# Side-chain requirements of an antibody Fv against a bacterial adhesin

A protein surface that mixes charged, polar and hydrophobic groups asks several things of a binder at once. Nonpolar side chains must be covered, while the polar groups beside them need partners to replace the water they lose. The target here, an adhesin from a Methylococcaceae bacterium (possibly a single domain of it), poses this problem across strands bearing acids, histidines, lysine and leucine, and loops that offer amides and backbone groups.

Target sequence: MKSNLIKLTVASGLLLGYMGAVSAHDVLNQPIGATVGATDYFQVTCTTDGVATERLEVQVNDDTAGSSILSLQVKKGLVARNTTDPVGANGVFSPLVTINGGNGIYDVIVDKTTAAARQYDISFHCKSSAANGNIHTGTAISQKQNQ

Starting Fv: VH: EVQLQQSGPELVKPGASVKMSCKASGYTFTTLNMHWVKQKPGQGLEWIGYIVIRSGYTKYNEKFKGKATLTSDKSSSTAYMELSSLTSEDSAVYYCARFRLGHYWGQGTLVTVSA VL: DIVMTQSPATLSVTPGDRVSLSCRASQSIHDKVHWYRQKSHESPRLLIKYASILESGIPSRFSGSGSGSDFTLSINSVEPEDVGVYYCQNELQGQYTFGSGTKLEIK

A model of the two together, with the target as the first chain:
Amino acid sequence: MKSNLIKLTVASGLLLGYMGAVSAHDVLNQPIGATVGATDYFQVTCTTDGVATERLEVQVNDDTAGSSILSLQVKKGLVARNTTDPVGANGVFSPLVTINGGNGIYDVIVDKTTAAARQYDISFHCKSSAANGNIHTGTAISQKQNQ
Amino acid sequence: EVQLQQSGPELVKPGASVKMSCKASGYTFTTLNMHWVKQKPGQGLEWIGYIVIRSGYTKYNEKFKGKATLTSDKSSSTAYMELSSLTSEDSAVYYCARFRLGHYWGQGTLVTVSA
Amino acid sequence: DIVMTQSPATLSVTPGDRVSLSCRASQSIHDKVHWYRQKSHESPRLLIKYASILESGIPSRFSGSGSGSDFTLSINSVEPEDVGVYYCQNELQGQYTFGSGTKLEIK
Repeated sequence: MKSNLIKLTVASGLLLGYMGAVSAHDVLNQPIGATVGATDYFQVTCTTDGVATERLEVQVNDDTAGSSILSLQVKKGLVARNTTDPVGANGVFSPLVTINGGNGIYDVIVDKTTAAARQYDISFHCKSSAANGNIHTGTAISQKQNQ
Repeated sequence: EVQLQQSGPELVKPGASVKMSCKASGYTFTTLNMHWVKQKPGQGLEWIGYIVIRSGYTKYNEKFKGKATLTSDKSSSTAYMELSSLTSEDSAVYYCARFRLGHYWGQGTLVTVSA
Repeated sequence: DIVMTQSPATLSVTPGDRVSLSCRASQSIHDKVHWYRQKSHESPRLLIKYASILESGIPSRFSGSGSGSDFTLSINSVEPEDVGVYYCQNELQGQYTFGSGTKLEIK
């Protein structure tokens, strides 16, 4: 198992470490290997930042052309959701999905249909309730498996 | 350190075509889409479209289909836009822009269509 | 296509005023909206991303709010360097359309 830690931090002059990256959260051009069962696994941690987290919103974008279909699943506790990017390489993110799991750790899994390597993006946003302004809260991501 | 350097101003006649360039530096060119934006003098911003550098896929605002053609050259880290069948309505500043992992804009290319 | 409607078209203010600029999307775009300021003869500069996230290097007097289809950019105490045209931009589903802009002027 290969695990990569991807941490969005506030840092001047770094591509993935831009000063605003902590509160706006995309990971881009992540690889997933050619093996048909290749599966990537991330954990997203949502934390209070002035206000508590209500939900995690997540989408996936397949950067690679071809017939393989890339999907993302997100869960916390006993609740899971799926989103699928039906057309690779058109720059359009999959439909938005939401888990109302509050602060804590959400599991995110990315998978595909065929034996073809792909690259993809994840957009993930920890958000407060409507009563608290629908604002972004503390957000971090860690890759746990890269296949 | 991320820079988008655009080609210089163009003075062109109605009915002609013009092709402008946007050279990217300070990041891996193939990892992010390149957008193009029109701004007529004293007017607002109009999104033209984007090209997915890795795949060559293009998406256009419907208003610009048939007017703009987006291409790129991965080896030179350069994106291109060609405008065809120029009219005075095409006189504008044209920006290239990156809208991910920070937002970066080129300095703009002024196109003047002189009738 | 998603249409972004901004109001007011022009806003004339005195330094120190608190101002709010409105942007409405023709359908829900969740928080997929960004705010730019363009000063005369310059490229646009990102101020707020994803409705409420202040871009690095932007003064804290700027803030953004809203979700769904109604969004607001606020300047708590306007300074003379804030003169310019403010644009909102949709990012939903590969559509990157801009609003018509709000021109901010000092009286």

Nothing here is measured at the bench: the structures are predicted, and each outcome reflects how a computational model rates the interface. Residues are numbered sequentially along each chain, without an antibody numbering scheme, and those of the binder are marked VH or VL. Each variant is made from the running best, initially the starting Fv, and compared with it.

## VH R54S

VH Arg54, in CDR-H2, forms a hydrogen bond with target Gln119. With serine in its place, the variant ranks worse and is set aside. No reliable pose emerges, but serine is probably too short to reach the same partner, and it also lacks the positive charge.

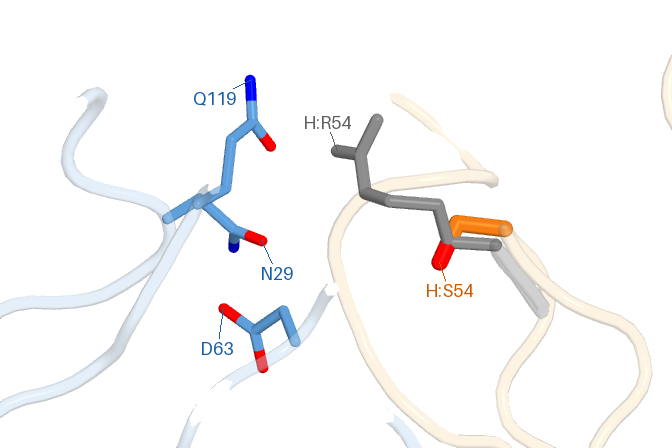
VH R54S is overlaid on the earlier pose near target Asn29, Asp63 and Gln119, with the old side chain gray, the new one orange and target residues blue. Here and below, any dashes link polar atoms that lie close in one sampled model; the discussion ignores those that don't recur across predictions.

## VH V52L

In the same loop, VH Val52 rests against target Asn90. Mutation to leucine, which is longer and branches farther from the backbone, gives a variant predicted to bind far worse. Its placement on the target is uncertain. Since both residues are hydrophobic, the likely difficulty is shape, with little room for leucine against this target loop.

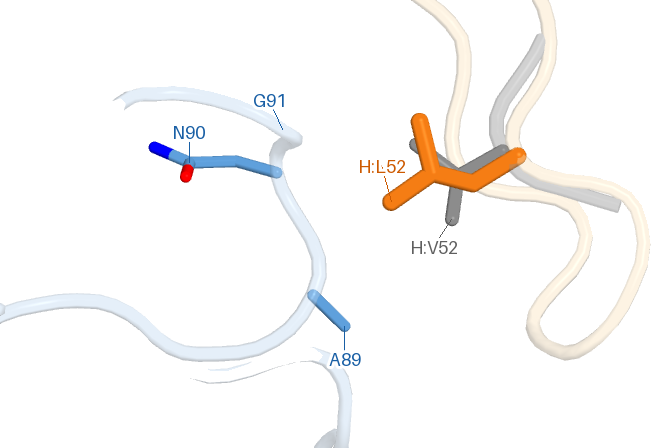
VH V52L is laid onto the earlier pose beside target Ala89, Asn90 and Gly91.

## VH G102E

VH Gly102 lies in CDR-H3 and has no persistent contact with the target. A glutamate here outperforms the starting Fv in silico by a wide margin, and the variant becomes the running best. VH Glu102 has no persistent target contact either, so contacts do not explain the gain. One possibility is that replacing a flexible glycine steadies the loop that presents VH Arg100 and Leu101.

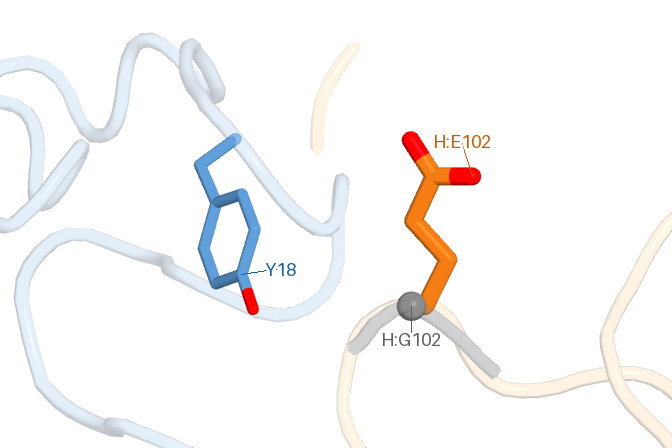
VH G102E is shown with target Tyr18.

## VL H30W

This mutation places tryptophan in CDR-L1, where VL His30 lies against target Leu96. The variant ranks far worse than the running best and yields no dependable model of the complex. Although an indole could in principle cover more of a leucine, the larger ring system may not fit here.

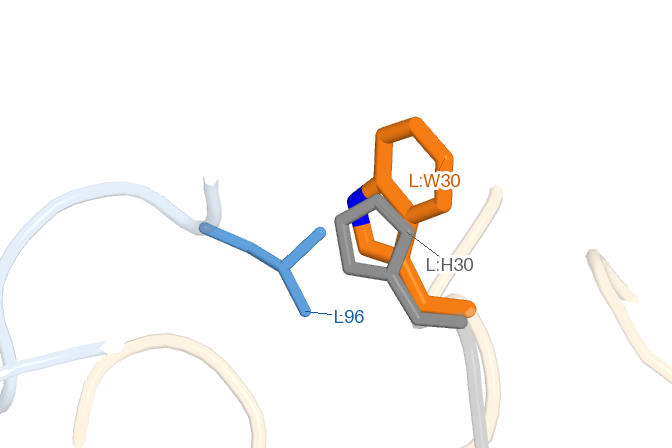
VL H30W is superimposed on the earlier pose next to target Leu96.

## VL K32R

VL Lys32, also in CDR-L1, donates a hydrogen bond to target Gln59 in the running best. Exchanging it for arginine leaves predicted binding about the same, and lysine is retained. VL Arg32 preserves the bond to Gln59 and adds a salt bridge with target Glu57. The cost of desolvating and ordering the charged groups may cancel whatever the new pair contributes.

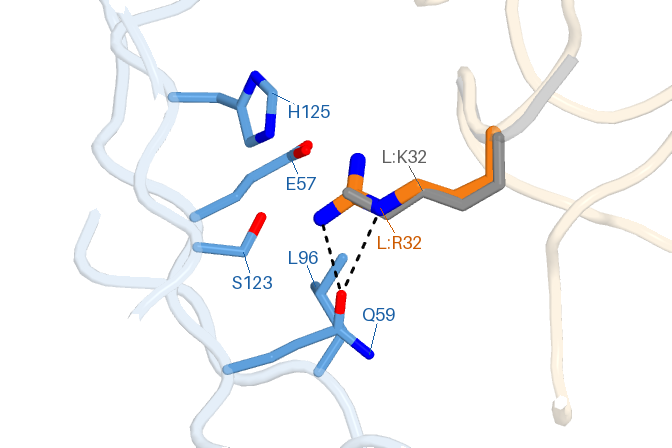
VL K32R appears with target Glu57, Gln59, Leu96, Ser123 and His125.

## VL D31G

The neighbouring VL Asp31 forms a salt bridge with target Lys127 and a hydrogen bond with target His136, while lying close to the like charge of target Glu57. Replacing it with glycine produces a variant that underperforms severely in silico. No pose can be assigned with confidence. The lost polar interactions plausibly outweigh any relief from repulsion, and glycine may also loosen the loop.

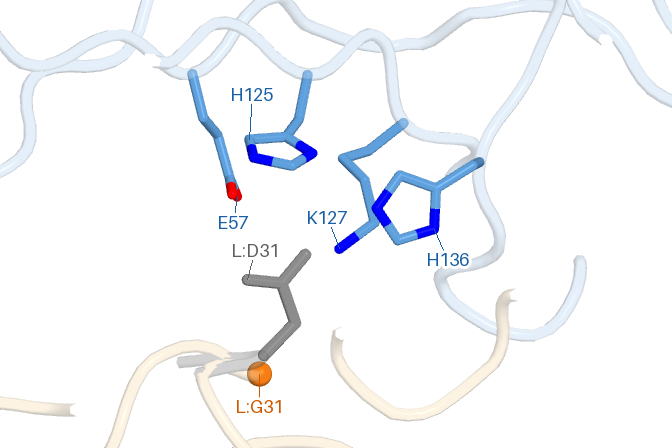
VL D31G is overlaid on the earlier pose among target Glu57, His125, Lys127 and His136.

## VH L101Y

VH Leu101 in CDR-H3 makes a hydrophobic contact with target Leu28. When it becomes tyrosine, the Fv is predicted to bind much worse, and its position on the target is unresolved. A long, rigid ring ending in a hydroxyl probably fits poorly where two aliphatic side chains meet.

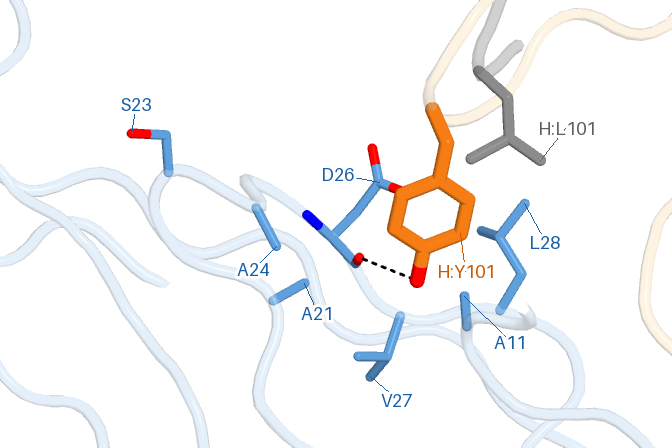
VH L101Y is shown with target residues including Ala21, Ser23, Asp26 and Leu28.

## VL K32S

Serine now replaces VL Lys32, the hydrogen-bond partner of target Gln59. This variant ranks far below the running best, with no trustworthy pose. Taken with the tolerance of arginine, the result suggests that the position needs a long, positively charged donor, although reach and charge cannot be separated.

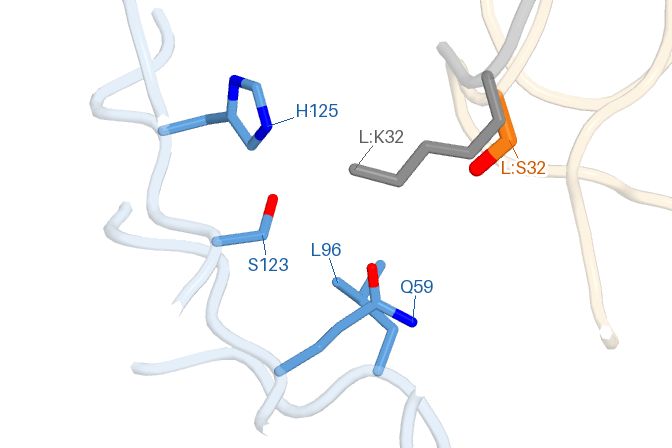
VL K32S is drawn with target Gln59, Leu96, Ser123 and His125.

## VH L32F

In CDR-H1, VH Leu32 only grazes target Leu28. The phenylalanine variant is predicted to bind better and becomes the running best, now carrying VH L32F/G102E. VH Phe32 packs against target Leu28, and the adjacent VH Thr31 gains a contact with the same residue. The larger ring appears to fill space that leucine leaves open, covering this hydrophobic patch more completely.

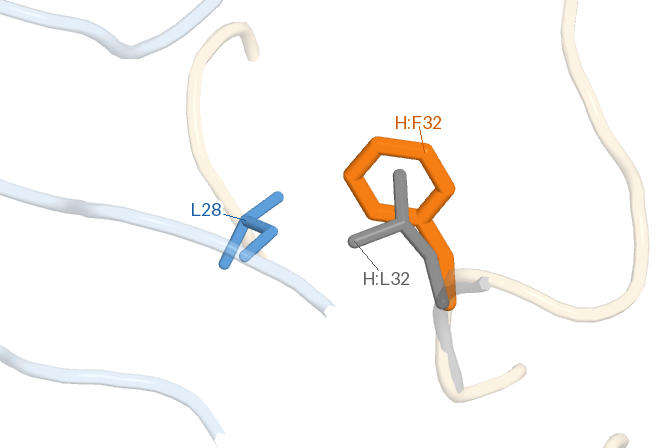
VH L32F is shown beside target Leu28.

## VH R100N

VH Arg100 in CDR-H3 both forms a salt bridge with target Asp26 and leans on target Phe93. With asparagine substituted, the variant underperforms the running best by a large margin in silico. The complex is too uncertain to show new contacts. A short, neutral amide cannot form the ion pair and presumably offers the aromatic ring less surface.

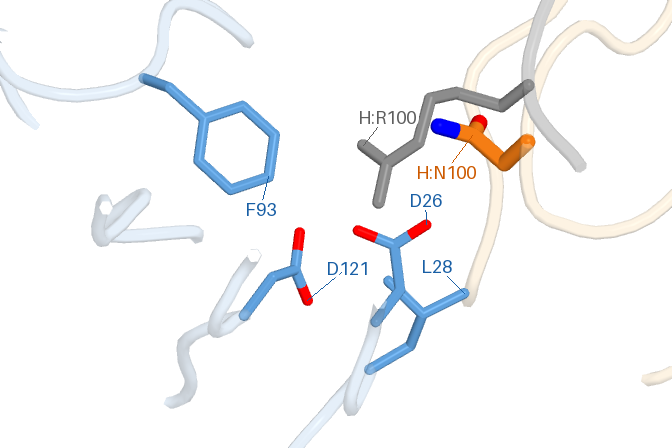
VH R100N appears with target Asp26, Leu28, Phe93 and Asp121.

## VH R100S

The same arginine, with its contacts to target Asp26 and Phe93, is next changed to serine. The result ranks far worse and again lacks a well-defined pose. Both substitutions suggest that polarity alone is insufficient here, and that the position depends on the charge or length of arginine, or both.

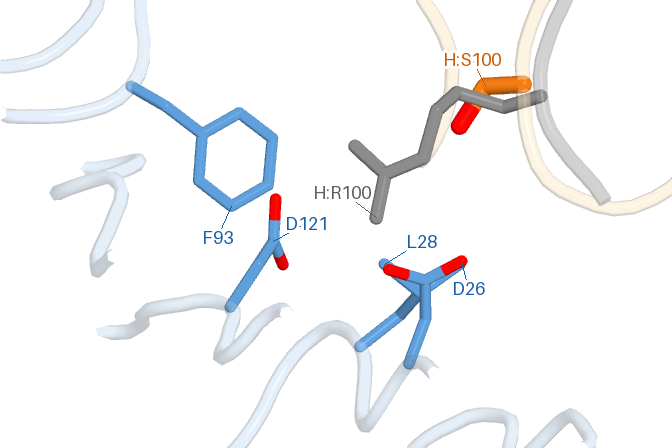
VH R100S is drawn with target Asp26, Leu28, Phe93 and Asp121.

## VH Y50N

VH Tyr50 in CDR-H2 is hydrogen-bonded to the backbone of target Asn90. An Fv with asparagine here is predicted to bind far worse. The binder shifts on the target, and VH Asn50 finds no lasting contact. Asparagine can donate hydrogen bonds, but it probably cannot span the distance that the tyrosine ring covers.

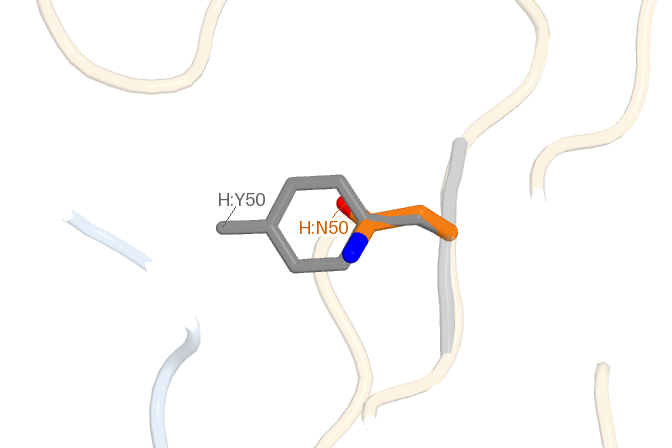
VH Y50N is shown with the old binder laid onto the new pose, with no target residue near enough to draw.

## VH R54H

Histidine takes the place of VH Arg54, which bonds to target Gln119. In silico the variant underperforms heavily, and no credible pose is obtained. Histidine is shorter and stiffer than arginine and mostly uncharged at neutral pH, so, like serine, it may lack the reach and charge suited to this position.

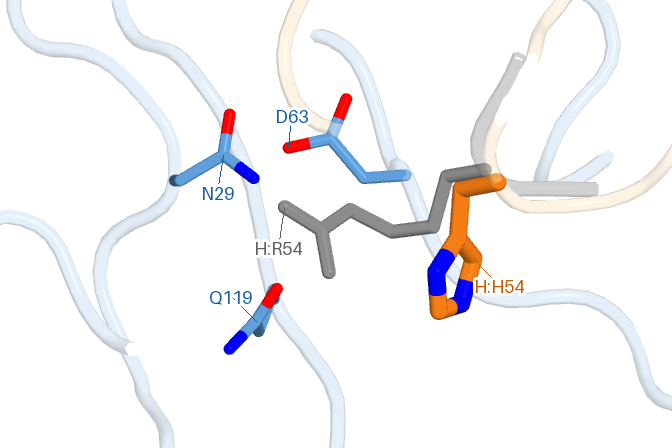
VH R54H is superimposed on the earlier pose near target Asn29, Asp63 and Gln119.

## VL S52D

In the running best, VL Ser52 of CDR-L2 makes only glancing contact with target Ile135 and His136. Mutation to aspartate ranks better and is carried forward alongside VH L32F/G102E. VL Asp52 sits against Ile135 and forms hydrogen bonds with both the backbone and the side chain of His136. The carboxylate reaches farther than the serine hydroxyl, which likely lets it hold this target loop more closely.

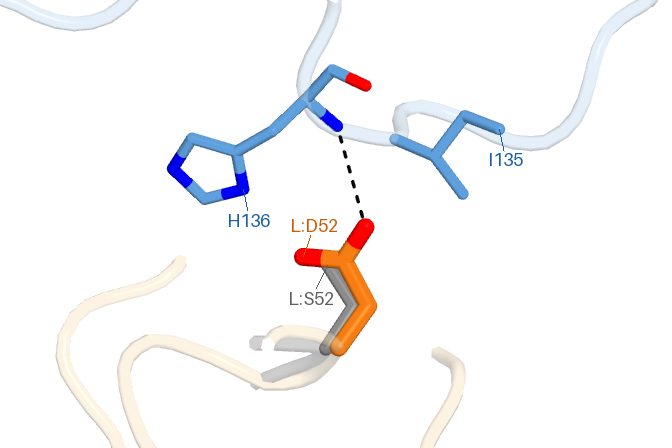
VL S52D is shown with target Ile135 and His136.

## VH R54K

VH Arg54, whose hydrogen bond goes to target Asn29 in the current running best, is changed to lysine. The two designs rank about equally, so arginine stays. VH Lys54 bonds to target Asn29 and Gln119 and packs against target Asp63 and Gln119, while VH Thr31 loses its packing against Asn29. Set beside serine and histidine, lysine suggests that a long, flexible cation matters more than the exact bonding partner.

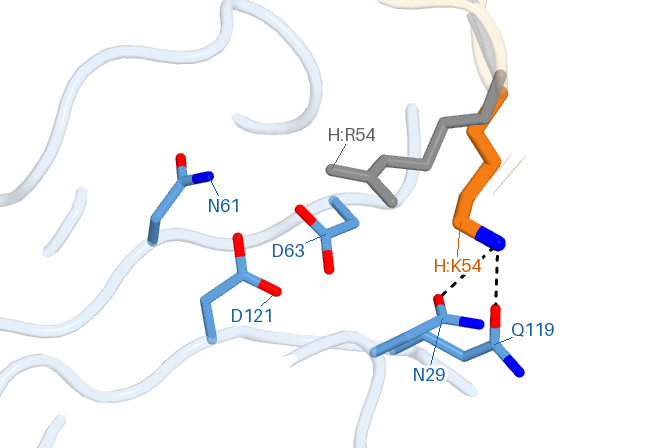
VH R54K appears among target Asn29, Asn61, Asp63, Gln119 and Asp121.

## VH Y50W

Tryptophan replaces VH Tyr50, which now touches target Gly91 as well as bonding to the backbone of target Asn90. The variant is predicted to bind worse and is not kept. VH Trp50 maintains the Gly91 contact but loses the hydrogen bond, and VH Thr31 no longer packs against target Asn29. The penalty is milder than with asparagine, suggesting that an aromatic ring does part of the work of tyrosine and that the hydroxyl adds to it.

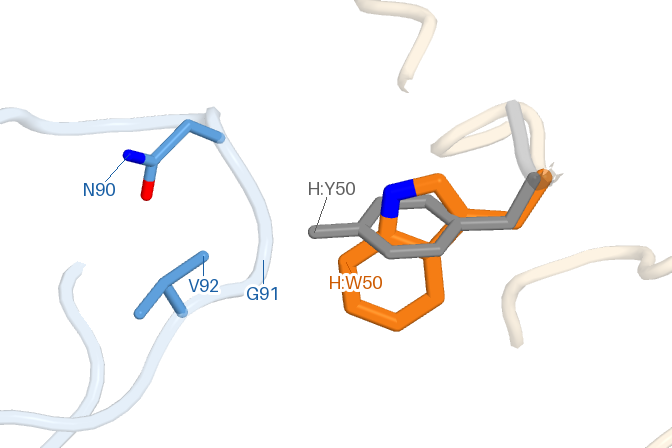
VH Y50W is drawn beside target Asn90, Gly91 and Val92.

## VH L32F/G102E with VL S52D

The best design of the series combines VH L32F/G102E with VL S52D. It ranks far better than the starting Fv, and its interface is predicted with confidence.

Final sequence: VH: EVQLQQSGPELVKPGASVKMSCKASGYTFTTFNMHWVKQKPGQGLEWIGYIVIRSGYTKYNEKFKGKATLTSDKSSSTAYMELSSLTSEDSAVYYCARFRLEHYWGQGTLVTVSA VL: DIVMTQSPATLSVTPGDRVSLSCRASQSIHDKVHWYRQKSHESPRLLIKYADILESGIPSRFSGSGSGSDFTLSINSVEPEDVGVYYCQNELQGQYTFGSGTKLEIK

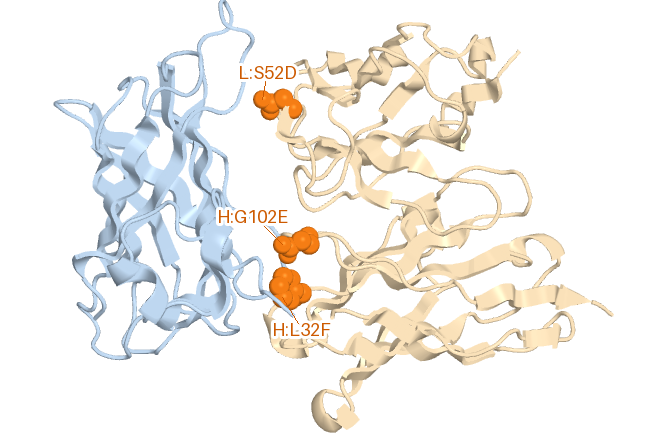
The whole final complex is shown with the target pale blue, the binder pale orange and the side chains introduced by VH L32F/G102E and VL S52D as orange spheres.

## What the target asks of a binder

The predictions favor a hydrophobic cluster around target Leu28, built from an aromatic ring at VH 32, leucine at VH 101 and the side chains of VH Thr31 and Arg100. That arginine also pairs with target Asp26 and touches target Phe93. Beside the cluster, glutamate is strongly preferred to glycine at VH 102, for reasons the contacts do not reveal.

Elsewhere the models favor polar side chains with enough reach. These are tyrosine at VH 50 for the backbone of target Asn90, arginine or lysine at VH 54 for target Asn29 and Gln119, and lysine or arginine at VL 32 for target Gln59. Aspartates at VL 31 and VL 52 both engage target His136, and the former also pairs with target Lys127.

The predictions disfavor shortening these polar side chains or stripping their charges, as tested at VH 50, 54 and 100 and VL 31 and 32. They also disfavor the bulkier replacements tried at VH Tyr50, VH Val52, VH Leu101 and VL His30, all of which already meet the target. In this series, a larger side chain improves predicted binding only where the residue it replaces makes little or no contact.